Researcher: The target is an ArsR/SmtB family metalloregulator transcription factor from Methanonatronarchaeia.

Target sequence: MQELFKALGSEHRITLLEALLKEDDYICICELEDLIDRDRSVVYRHFKKLEEANLIKTRRKGKRLECKVKHPDKTKKLLETAKKLE

Starting minibinder: SNNSEFANMSIEELRAFVRAVLKVIGEPDIKFTDEEIKEAVKKAKKYGIKSRIQFAFFVWLYVEARR

Structure prediction before any mutation:
């Protein structure tokens, strides 16, 4: 439970989550590295925190780590709801 | 955080926010009393939740844990 709240406390991780919500299927994390002006190891740690929070699921396909949002409809609507009610 | 802080919301605003979240997660018939909302806010603050985004996901997990 605490991992979820820590994961959602980073603007970088929110940005990554929103980018993943644009995808209908697994996408390689390498395709999202440009969204955060940081090196690959930092991007990987962000995805690990999202996975630990149960916000995404991951799989390995060869040398590539792929991910997708675990509950895309609920996650998208919760983000939209929180933003509208500010 | 880049979101509005949830801790400054009135009970009326919290009631509306929780209702909106419950609709989104597919539980529109669940009703929280004002006392339950206050308890949820207290617990969320204990976990260091500050933003409305964090609180929205907290409400979702709070409901899931009661199943």

Modeller: Every structure and every effect on binding here is a computed prediction, not a measurement.

Researcher: The first design changes binder phenylalanine 57 to leucine, in helix 3. The ring sits against target Leu8, Leu55, Thr75, Leu78 and Leu79. In which direction does this push binding?

Modeller: Downward, in the prediction, so the starting design remains the baseline. No reliable bound arrangement emerges. In this setting, the smaller leucine probably gives up hydrophobic packing that nothing else replaces.

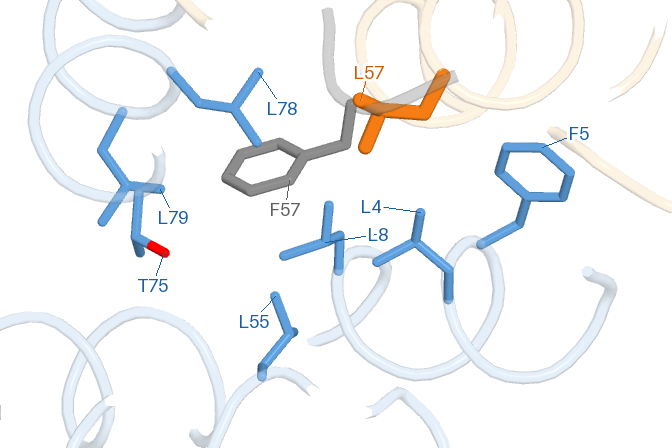
Binder phenylalanine 57 to leucine, with the old side chain gray, the new one orange, and target residues including Leu8, Leu78 and Leu79 blue. Throughout, dashed lines are the polar contacts of just the one model drawn; the text counts only contacts that most of the models share.

Researcher: Take glutamine 54 to aspartate with phenylalanine 58 to methionine, in binder helix 3. The glutamine hydrogen-bonds to the target's Phe5 backbone and touches its Leu8, while the phenylalanine rests on target Phe5. Is binding gained or reduced?

Modeller: Reduced, as modelled, and the binder's placement becomes uncertain. Aspartate's side chain cannot donate that hydrogen bond and methionine lacks a ring, so either could be responsible.

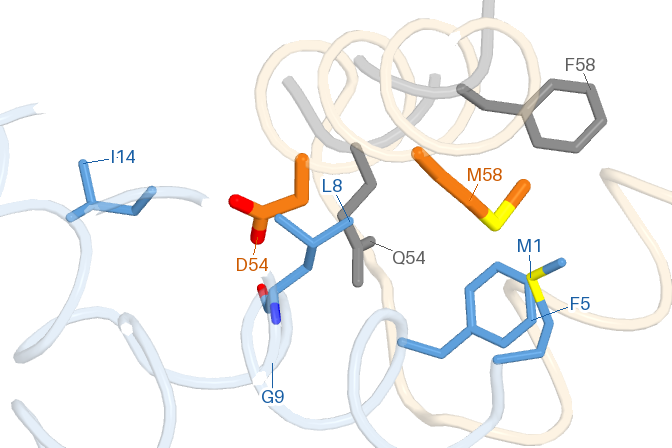
Binder glutamine 54 to aspartate and phenylalanine 58 to methionine, with target Phe5 and Leu8.

Researcher: Binder Arg52, in helix 3, hydrogen-bonds to the backbone of target Leu85 and Glu86 and lies against the latter. Quick sanity check on arginine 52 to asparagine: gain, loss, or wash?

Modeller: A predicted wash, so the baseline stays. Asparagine only grazes target Ala82 and Leu85. The arginine's hydrogen bonds look dispensable, although new contacts elsewhere, such as binder Lys43 against target Phe5, may compensate.

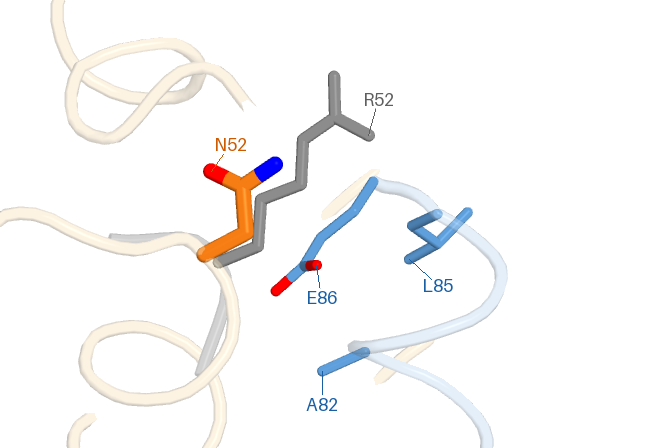
Binder arginine 52 to asparagine, with target Ala82, Leu85 and Glu86.

Researcher: In binder helix 1, Val24 meets target Lys77 and Leu78. Which way does valine 24 to tryptophan push binding?

Modeller: Downward, by prediction, with no dependable placement to read contacts from. The large indole may not fit where a compact valine lies against the target helix.

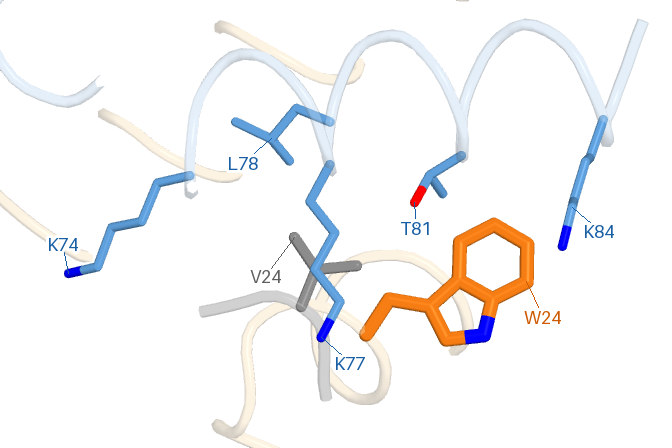
Binder valine 24 to tryptophan, with target Lys77, Leu78 and Thr81.

Researcher: Now combine serine 4 to arginine, glutamate 13 to glutamine, isoleucine 49 to valine and arginine 52 to lysine. In the binder's loops, Ser4 brushes target Glu86 and Ile49 touches target Phe5. Its Glu13, in helix 1, has no lasting contact, and its Arg52 holds the target's C-terminus. Is binding gained or reduced?

Modeller: Neither; predicted binding is about unchanged, and none is kept. Valine still touches target Phe5, and lysine retains the backbone bond to target Leu85, so both seem to be conservative replacements. Binder Arg4 and Gln13 make no steady contact.

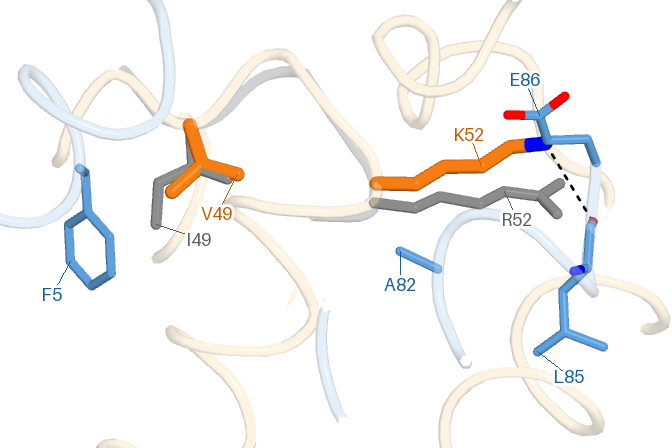
Binder arginine 52 to lysine and isoleucine 49 to valine, with target Phe5, Leu85 and Glu86.

Researcher: Back to binder Gln54 and its bond to the target's Phe5 backbone. Glutamine 54 to methionine, alone: gain, loss, or wash?

Modeller: A computed loss, without a trustworthy complex. Methionine is similar in length but has no amide, which suggests that this position needs a hydrogen-bond donor. Aspartate lacks one too.

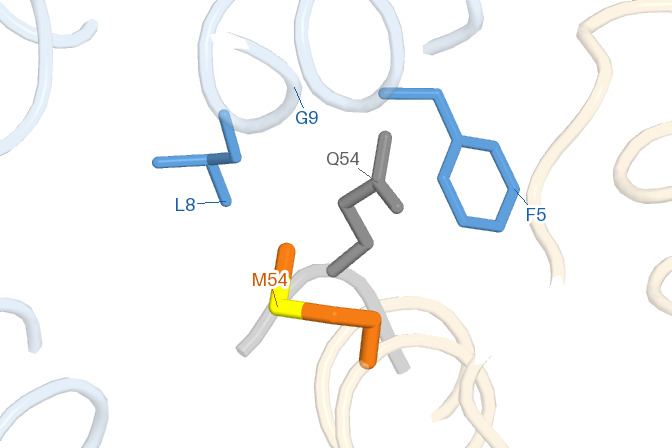
Binder glutamine 54 to methionine, with target Phe5, Leu8 and Gly9.

Researcher: Binder Ala56, in helix 3, lightly touches target Leu78 and Ala82. In which direction does alanine 56 to phenylalanine push binding?

Modeller: Downward, as modelled, and the binder has no clear placement. A light contact need not mean spare room: the helices may approach too closely here to admit a ring.

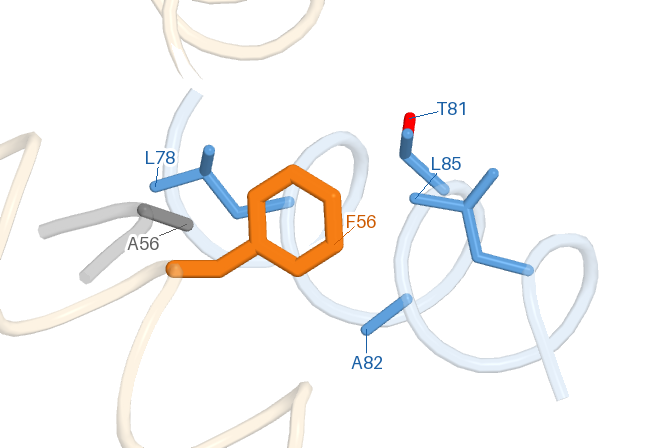
Binder alanine 56 to phenylalanine, with target Leu78, Thr81, Ala82 and Leu85.

Researcher: Binder Ala20, in helix 1, just reaches target Thr81 and Leu85. Is binding gained or reduced with alanine 20 to tyrosine?

Modeller: Reduced, the prediction says, leaving the new contacts uncertain. Tyrosine probably crowds the target's last helix.

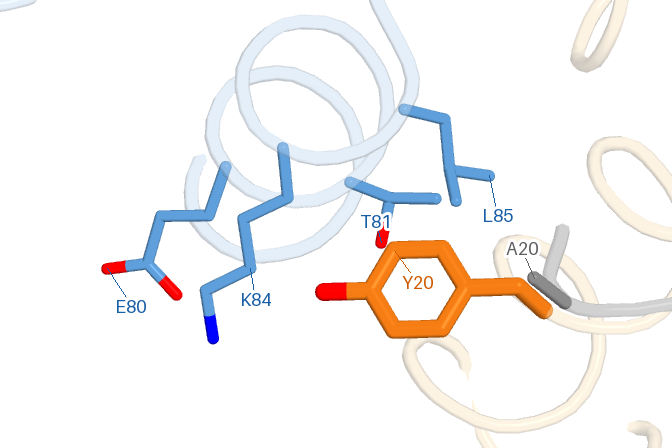
Binder alanine 20 to tyrosine, overlaid on the earlier design's pose, with target Thr81, Lys84 and Leu85.

Researcher: Quick check on isoleucine 49 to valine by itself, in the binder loop touching target Phe5: gain, loss, or wash?

Modeller: A wash in the prediction, so isoleucine stays. Valine reaches the same ring, suggesting that the extra carbon contributes little.

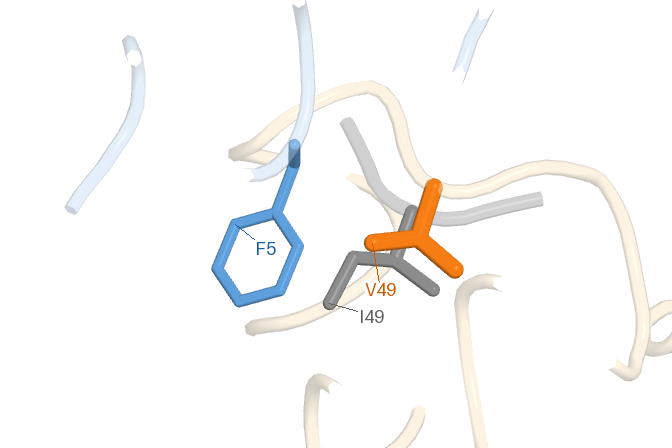
Binder isoleucine 49 to valine, with target Phe5.

Researcher: The baseline still has Arg52 bonded to the backbone of target Leu85 and Glu86. In which direction does arginine 52 to leucine push binding?

Modeller: Upward, as predicted, and this becomes the baseline. Leucine settles against target Ala82 and Leu85, a nonpolar patch that plausibly suits it. Elsewhere, binder Lys43 gains contact with target Phe5 and binder Tyr47 bonds to target Gln2, while binder Gln54 leaves target Leu8, so the benefit may not be purely local.

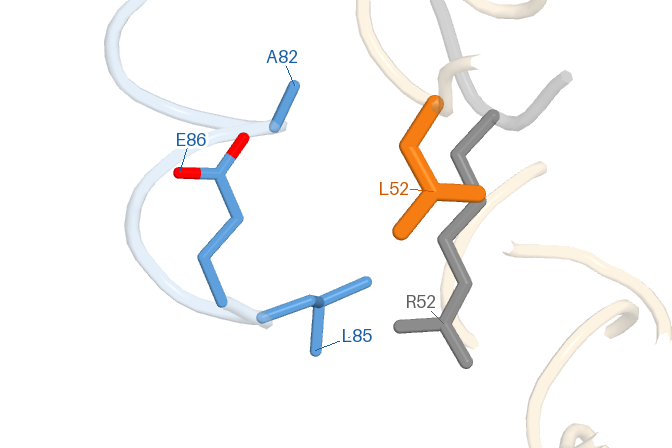
Binder arginine 52 to leucine, with target Ala82, Leu85 and Glu86.

Researcher: Binder Ala20 now grazes only target Thr81. Is binding gained or reduced with alanine 20 to leucine?

Modeller: Greatly reduced, in the prediction, with no reliable bound arrangement. Taken with tyrosine, this suggests that the position has room only for something small.

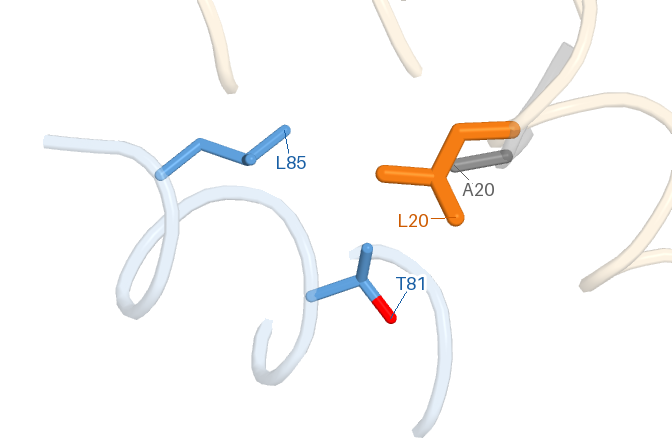
Binder alanine 20 to leucine, with target Thr81 and Leu85.

Researcher: Pair isoleucine 53 to lysine with phenylalanine 57 to leucine, in binder helix 3. The isoleucine touches target Leu79 and Ala82, and the ring now meets target Leu8, Ile14, Leu17, Leu55, Thr75, Leu78 and Leu79. Gain, loss, or wash?

Modeller: A large predicted gain, and both enter the baseline. Lysine lies along target Ile14, Leu79 and Ala82 and forms a salt bridge with target Glu18. Leucine keeps target Leu8, Leu78 and Leu79. Lysine's hydrocarbon stem probably preserves packing while its tip reaches the acid. Since the leucine alone is unfavorable in the starting design, lysine may outweigh it or need the room it leaves, but no design isolates the lysine.

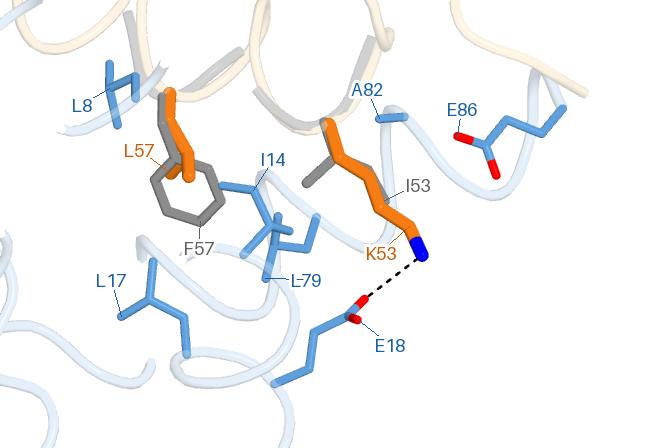
Binder isoleucine 53 to lysine and phenylalanine 57 to leucine, with target Leu8, Ile14, Glu18 and Leu79.

Researcher: Ser1, at the binder's N-terminus, brushes target Glu86. Which way does serine 1 to histidine push binding?

Modeller: Sharply downward, as computed, so serine stays. Histidine makes no lasting target contact, and the contacts do not explain so large a drop.

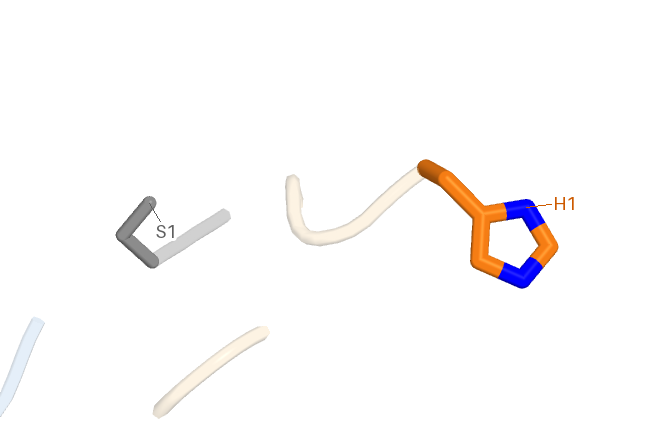
Binder serine 1 to histidine, with the old binder overlaid on the new pose and no target residue near enough to draw.

Researcher: Consider valine 21 to isoleucine, glycine 48 to serine, lysine 53 to asparagine and phenylalanine 58 to histidine. Binder Val21, in helix 1, touches target Leu78, and the loop glycine grazes target Gly9. The lysine pairs with target Glu18, and the phenylalanine meets target Phe5. Is binding gained or reduced?

Modeller: Heavily reduced, by prediction, and the placement is unresolved. Losing the salt bridge is a plausible cause, as is a more polar ring beside target Phe5, but the substitutions cannot be separated.

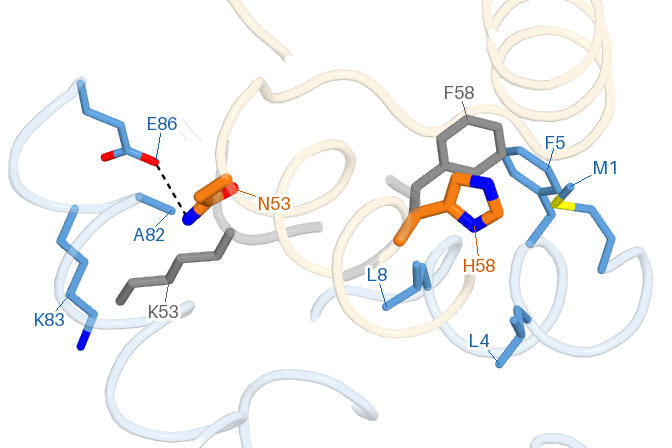
Binder lysine 53 to asparagine and phenylalanine 58 to histidine, with target Phe5, Leu8 and Ala82.

Researcher: Next come serine 1 to aspartate, glutamate 5 to asparagine, glutamate 12 to lysine and lysine 43 to leucine. Binder Ser1 and Glu5, in the opening loop, skim target Glu86. Binder Glu12, in helix 1, has no steady partner, and binder Lys43, in helix 2, touches target Phe5. Gain, loss, or wash?

Modeller: A modelled loss, so the baseline holds. Leucine keeps the contact with target Phe5, the other new residues make no lasting contact, and binder Leu57 loses target Leu78. That lost packing may matter, though its cause is unclear.

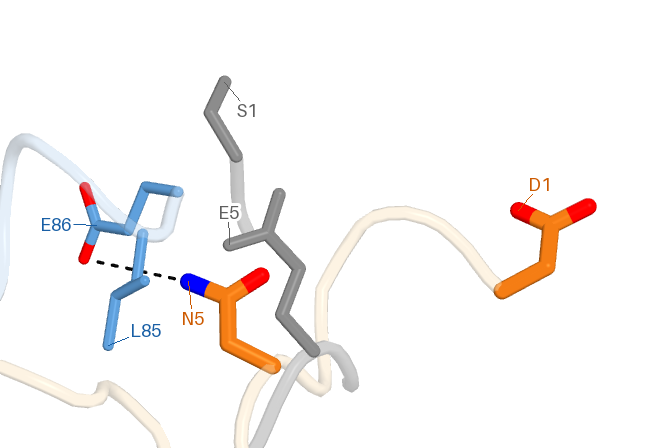
Binder glutamate 5 to asparagine and serine 1 to aspartate, with target Leu85 and Glu86.

Researcher: Take asparagine 3 to histidine and lysine 50 to arginine in the binder's loops, valine 18 to isoleucine in helix 1, and leucine 61 to lysine in helix 3. Only the leucine has a steady contact, with target Leu8. In which direction do these push binding?

Modeller: Upward, in the prediction, and all four join the baseline. Binder Lys61 runs along target Leu4, Phe5 and Leu55 and hydrogen-bonds to the target's Ala53 backbone. Binder Ile25 also gains target Lys74. The other new residues make no steady contact, so lysine's mix of packing and polar bonding is the likeliest explanation, though it is not isolated.

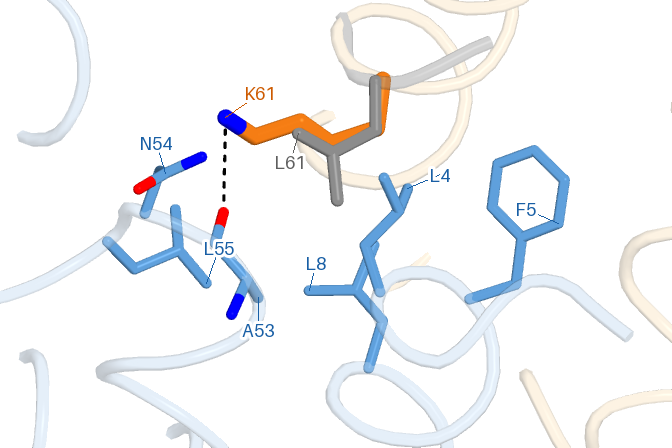
Binder leucine 61 to lysine, with target Leu4, Phe5, Ala53 and Leu55.

Researcher: Now histidine 3 to asparagine and threonine 33 to serine in the binder's loops, with glutamate 12 to lysine and leucine 52 to lysine in its helices. Only the leucine steadily meets the target, at Ala82 and Leu85. Gain, loss, or wash?

Modeller: A predicted wash, and the baseline stays. Binder Lys52 bonds to the target's Leu85 backbone and rests against its Glu86, while binder Phe17 loses target Thr81. Polar contacts may substitute for leucine's packing here, although the accompanying substitutions blur the comparison.

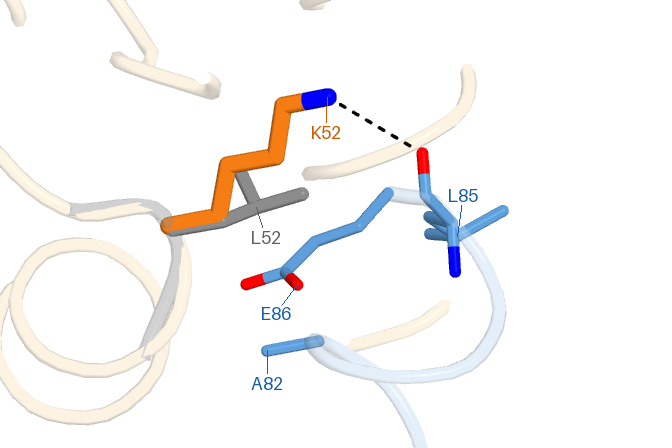
Binder leucine 52 to lysine, with target Ala82, Leu85 and Glu86.

Researcher: Which design comes out best overall?

Modeller: The one carrying His3, Ile18, Arg50, Leu52, Lys53, Leu57 and Lys61. It is predicted to bind far better than the start, with a confidently modelled interface.

Final sequence: SNHSEFANMSIEELRAFIRAVLKVIGEPDIKFTDEEIKEAVKKAKKYGIRSLKQFALFVWKYVEARR

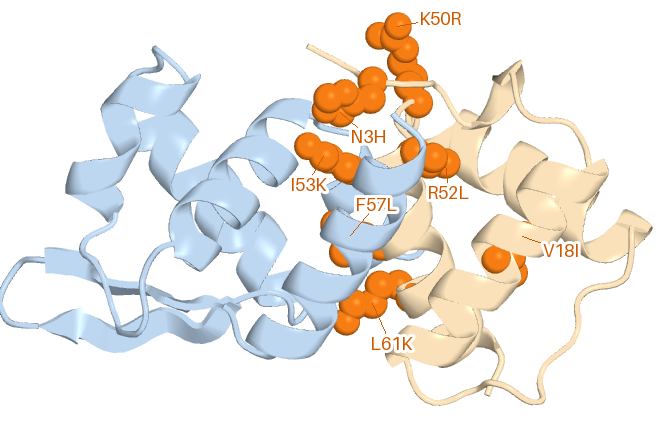
The whole final complex, with the target pale blue, the binder pale orange, and side chains that differ from the start as orange spheres.

Researcher: What does this target want from a binder?

Modeller: The predictions favor hydrophobic coverage of two regions. Binder Phe17, Val21, Val24, Ile25, Leu52, Leu57 and Trp60 cover the target's last helix, around its Leu78 and Ala82. Binder Lys43, Tyr47, Phe58 and Tyr62 surround target Phe5.

They also favor long side chains with polar tips: binder Lys53, paired with Leu57, reaching target Glu18; binder Lys61 reaching the target's Ala53 backbone; and binder Gln54, whose backbone partner in the final complex is target Leu8. Binder position 49 accepts isoleucine or valine, and position 52 is fairly tolerant, with leucine preferred to arginine.

In the binder, the predictions argue against bulk at Ala20, Ala56 and Val24, against removing the amide of Gln54, and against shrinking Phe57 on its own.